Designing a minibinder for an ACT domain-containing protein

A phenylalanine sits on a loop just past the end of a β-strand, at a site that mixes strands, short helical stretches and charged side chains. It belongs to our target, an ACT domain-containing protein from Candidatus Bipolaricaulota.

The target sequence: MREATVGKELVIITGNRVGVLANIARVLADQGINILAVAVFAEGEEAELHLVPDSPSYALEALRKAEFEVEERNIVLVELPHRAGFLRRITDVLARQDLDIRYLYASAFEAGHSSLVVFSCTNNAKAVTLLREK

The starting 64-residue binder: SAMERFAAIVKEANKNPDDLEEAYQQVLQVSNESPEVESALLQFRDNEKTGKGTVSILVFLRPS

All structures here are predictions, and every effect on binding is computed from them rather than measured.

The binder's first strand pairs with the target strand running from R102 to A106, while its second helix lies against target residues G85 to R88. Each candidate alters the current lead, the best binder so far.

Candidate 1. Changing Q to A at position 43 and F to R at position 44 is predicted to impair binding severely. In the current lead's first strand, Q43 rests on target A39 and F41 and hydrogen-bonds to the V40 backbone, while F44 lies against target I101. The variant has no reliable placement, and neither change can be blamed alone.

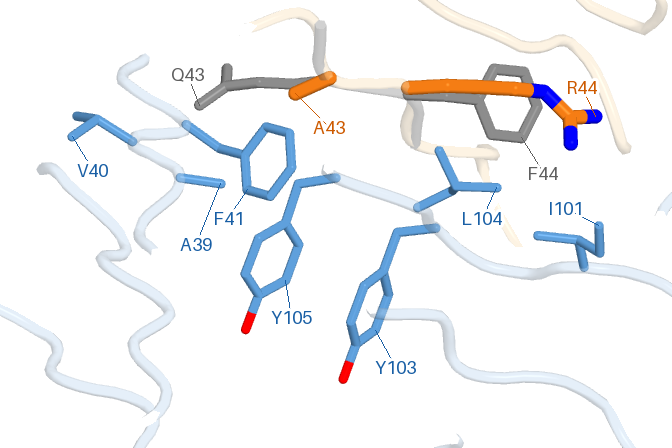
Q to A at position 43 and F to R at position 44, with old side chains gray, new ones orange and target residues, including V40, F41 and I101, blue. Here and below, any dashes link polar atoms that lie close in one sampled model; a bond that most other predictions lack is treated as absent in the text.

Candidate 2. With D to K at position 19, predicted binding is greatly reduced. Binder D19, on a loop, forms a salt bridge with target R88. Lysine would face that arginine with a like charge, which may explain why no convincing complex emerges.

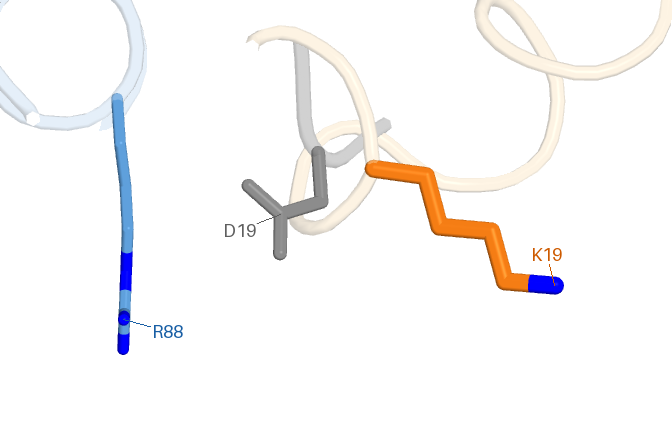
D to K at position 19, with target R88.

Candidate 3. D to T at position 19 also comes out far behind in the prediction. The binder's placement is again uncertain. Because threonine is neutral, losing the attraction to target R88 seems costly even without added repulsion.

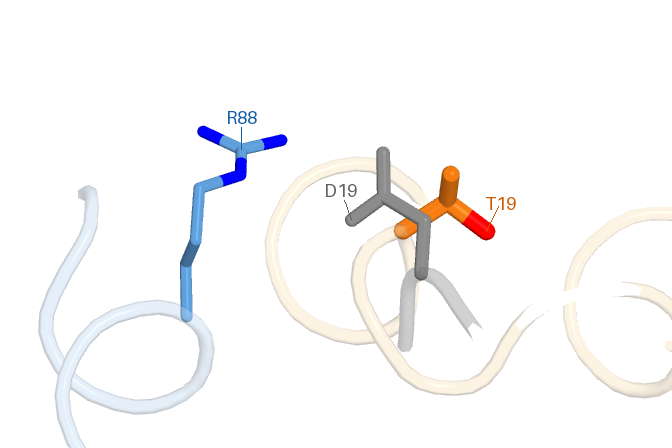
D to T at position 19, overlaid on the earlier pose beside target R88.

Candidate 4. E to M at position 21 underperforms badly in silico. Binder E21 hydrogen-bonds to the target backbone from G85 to R88, where a helix begins. A carboxylate suits the exposed amide groups at a helix's start. Methionine cannot cap them in the same way, a likely reason the model finds no dependable arrangement.

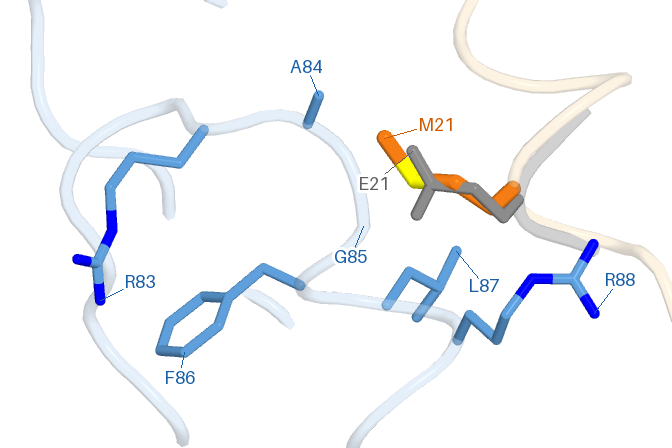
E to M at position 21, with target R83 through R88.

Candidate 5. Given F to M at position 44, the binder is predicted to bind much more weakly. Its F44 touches target I101 and pairs with the L104 backbone. A flexible methionine may be a poor substitute for the flat ring, though the complex is too uncertain to show how.

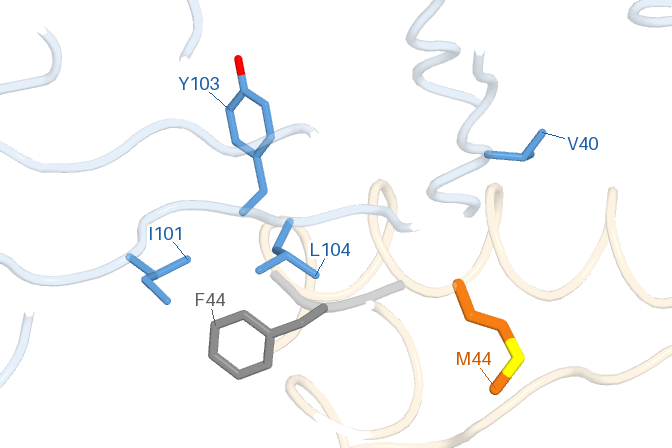
F to M at position 44, overlaid on the earlier pose with target I101, Y103 and L104.

Candidate 6. F to T at position 44 sharply reduces predicted binding. No trustworthy pose results. Threonine generally suits strands, but is probably too small and polar to replace the ring against target I101.

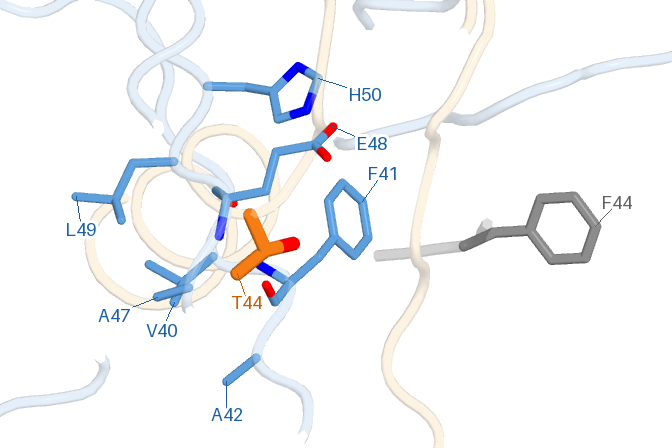
F to T at position 44, overlaid on the earlier pose with target V40, F41 and E48.

Candidate 7. D to R at position 46 is predicted to improve binding. Arginine preserves the backbone pairing and packing with target R102, and adds a hydrogen bond to the target's I101 backbone. Its longer reach and hydrogen-bond donors plausibly account for the gain. This becomes the current lead.

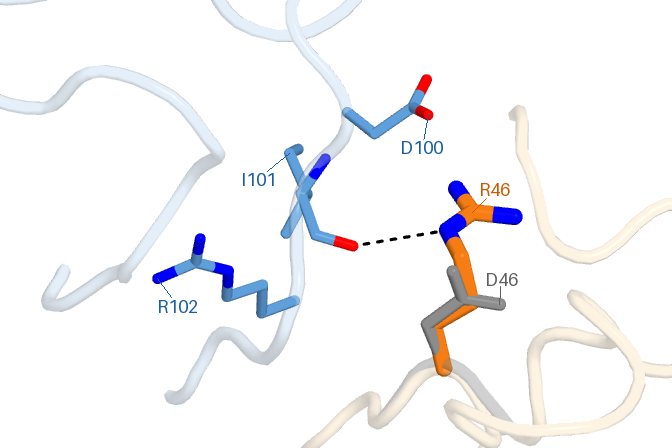
D to R at position 46, with target D100, I101 and R102.

Candidate 8. Together, L to Y at position 28 and F to L at position 60 leave predicted binding about unchanged. On the binder's second helix, L28 only grazes target A108, whereas tyrosine settles against H82. On its second strand, F60 contacts target L21 and V38, whereas leucine merely brushes L21. A gain may offset a loss, or both may matter little. Neither change is kept.

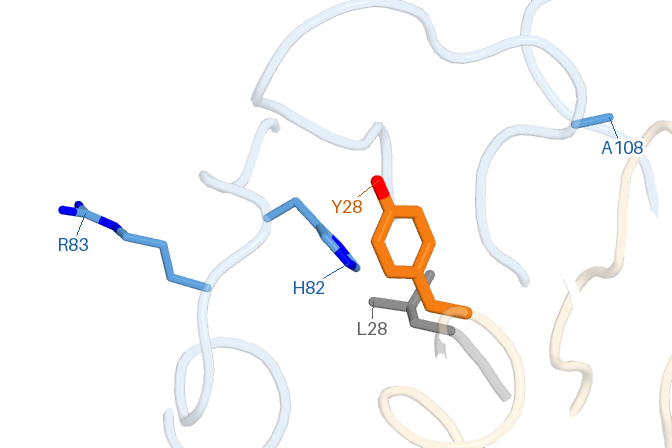
L to Y at position 28, with target H82, R83 and A108.

Candidate 9. F to R at position 44 with R to K at position 45 falls far behind in the prediction. Binder R45 lies on target F41 and Y103 and forms salt bridges with target E43 and E48. The variant cannot be placed reliably. Earlier results make the loss of F44 the likely culprit, but lysine's effect is not isolated.

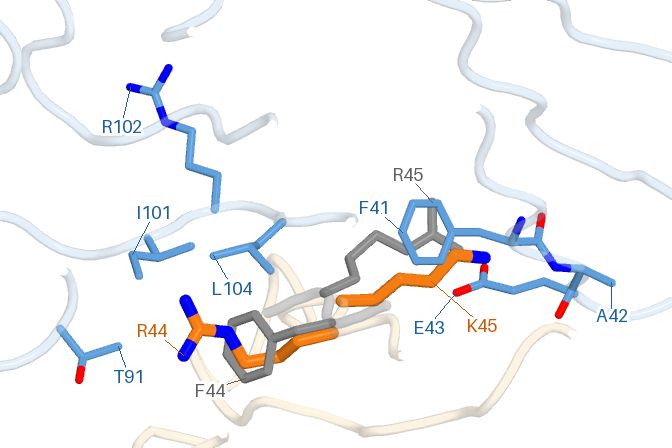
F to R at position 44 and R to K at position 45, overlaid on the earlier pose with target F41, E43 and I101.

Candidate 10. F to L at position 44 underperforms in silico. Leucine keeps the backbone bond to target L104 but loses contact with I101. Binder R45 also leaves target Y103, although binder S39 picks up target F109. The setback is milder than with methionine or threonine, suggesting that leucine partly fills the ring's role.

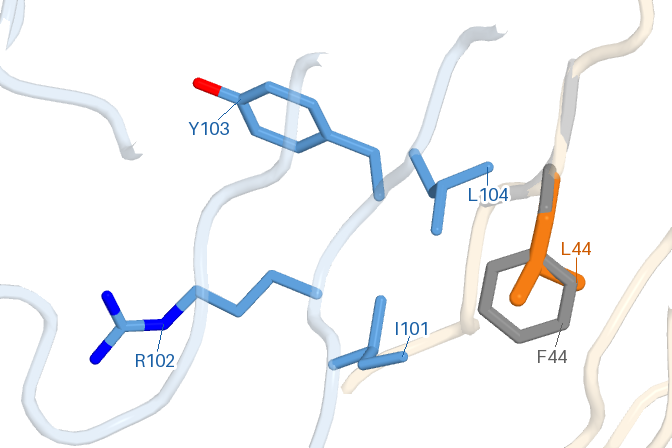
F to L at position 44, with target I101 through L104.

Candidate 11. Y to F at position 24 makes little difference to predicted binding. Either ring reaches from the second helix to target L87 and A106, so the hydroxyl appears dispensable in this design. The current lead keeps its tyrosine.

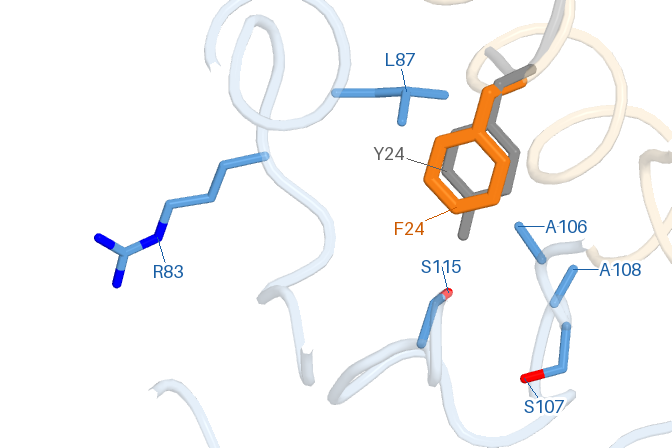
Y to F at position 24, with target L87, A106 and S115.

Candidate 12. Combining S to V at position 31 and N to D at position 32 outperforms the current lead in silico. Neither original helix residue has a lasting contact with the target. Now V31 offers a nonpolar surface to F109, the target's loop phenylalanine, while D32 forms a salt bridge with target R83 and hydrogen-bonds to the A111 backbone. Binder Y24 and S39 also gain contacts with target S107 and F109, respectively, though binder F60 loses target L21. The credit cannot be divided, and both changes carry forward.

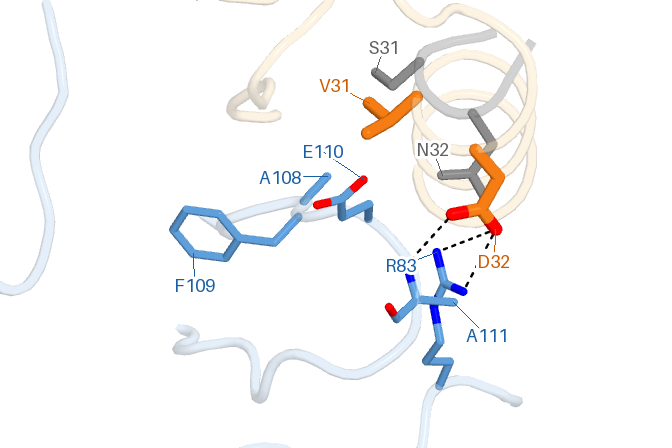
S to V at position 31 and N to D at position 32, with target R83, F109 and A111.

Candidate 13. L to K at position 42 is predicted to impair binding drastically. Binder L42 pairs with target A106 through its backbone, which lysine could also do, so that contact does not explain the lack of a credible complex. The charge might disturb the binder's own packing.

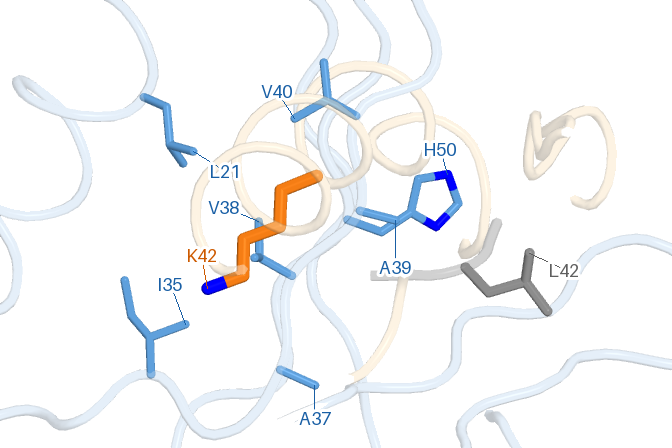
L to K at position 42, overlaid on the earlier pose with target L21, V38 and V40.

Candidate 14. After L to D at position 28, predicted binding is reduced. In the current lead, L28 sits against target R83 and A108, whereas aspartate only skims H82. Binder Y24 and D32 also lose their hydrogen bonds to the target backbone at S107 and A111. Despite the nearby arginine, this spot seems to prefer nonpolar bulk to a small acid.

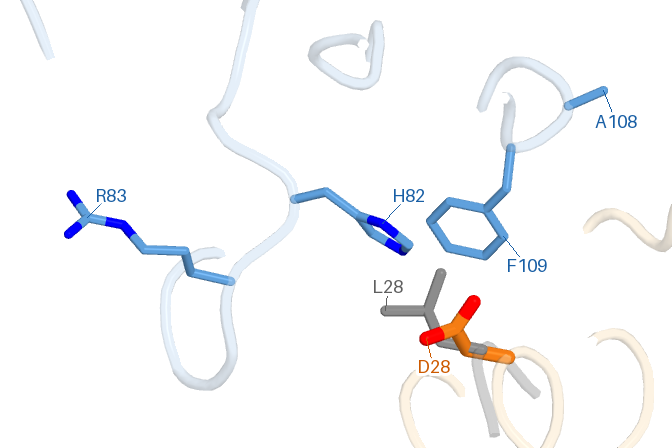
L to D at position 28, with target H82, R83 and A108.

Candidate 15. E to R at position 21 plus D to P at position 32 is predicted to bind far more weakly. Binder R21 gives up the helix-capping bonds and brings a positive charge close to target R88, whose salt bridge with binder D19 disappears. P32 loses the links to target R83 and A111 and may distort its own helix. Both changes could contribute.

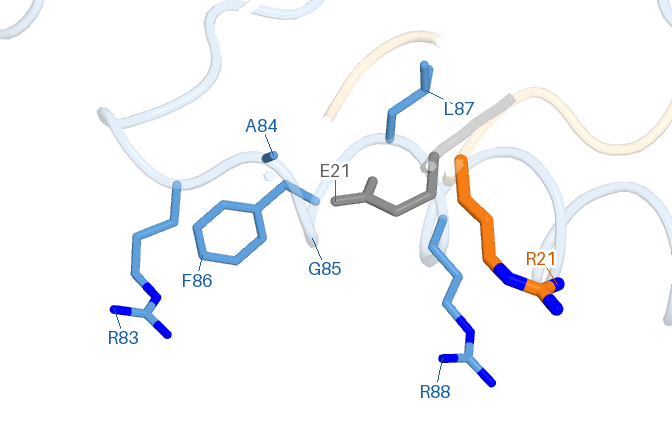
E to R at position 21, with target R83 through R88.

Candidate 16. L to W at position 41 comes out ahead in the prediction. In the first strand, leucine touches target A39 and Y105 through S107. Tryptophan gives up A39, keeps the rest and extends to target A37, V38 and F109. Its broad ring probably covers this largely nonpolar surface more fully. This candidate takes over as the current lead.

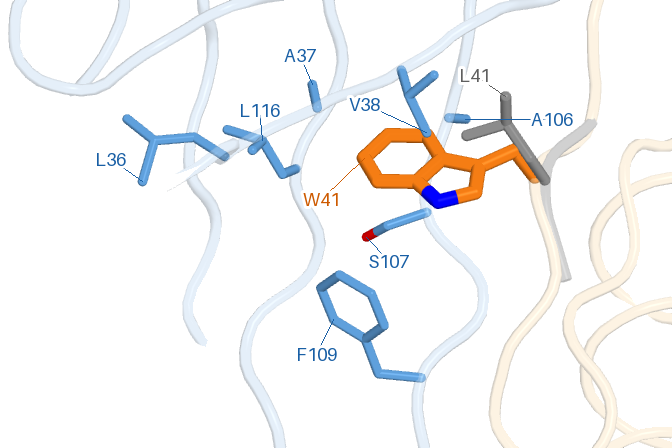
L to W at position 41, with target A37, V38 and F109.

Candidate 17. W to Q at position 41 is predicted to weaken binding. Glutamine hydrogen-bonds to the target's V38 backbone and still touches Y105 and A106, but the packing against A37, V38, S107 and F109 is gone. The polar bond apparently cannot repay that loss, and tryptophan stays.

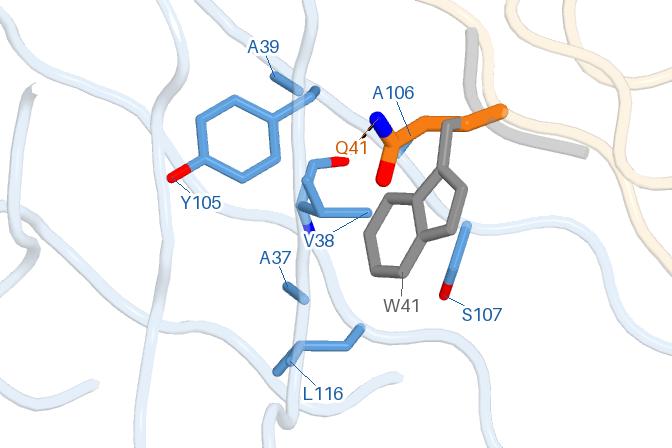
W to Q at position 41, with target V38, Y105 and A106.

The best design overall is candidate 16, which is predicted to bind far more tightly than the start. It carries S to V at position 31, N to D at position 32, L to W at position 41 and D to R at position 46.

Its sequence: SAMERFAAIVKEANKNPDDLEEAYQQVLQVVDESPEVESAWLQFRRNEKTGKGTVSILVFLRPS

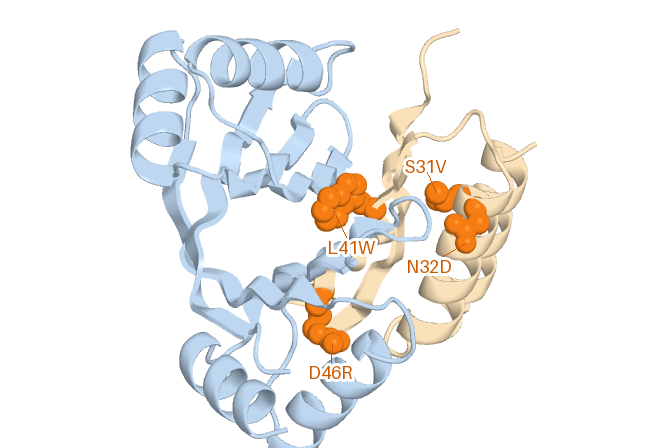
The final complex, with the target pale blue, the binder pale orange and side chains that differ from the start shown as orange spheres.

For this target, the predictions favor a binder strand paired along target R102 to A108, with large aromatic side chains: tryptophan at position 41 reaching target V38 and F109, and phenylalanine at 44 against target I101. They also favor arginine at 46 and leucine over lysine at 42. Binder Q43 and R45 add contacts, though neither is tested alone.

Away from the strand, the predictions favor acids at binder positions 19 and 21, facing target R88 and the start of its helix, an aromatic ring at 24 and nonpolar bulk at 28. Valine at 31 and aspartate at 32 help as a pair, extending the interface to target F109 and R83. The changes to avoid, by these predictions, are removing the acids near target R88, putting aspartate at 28 or lysine at 42, and trading the rings at 41 and 44 for nonaromatic side chains.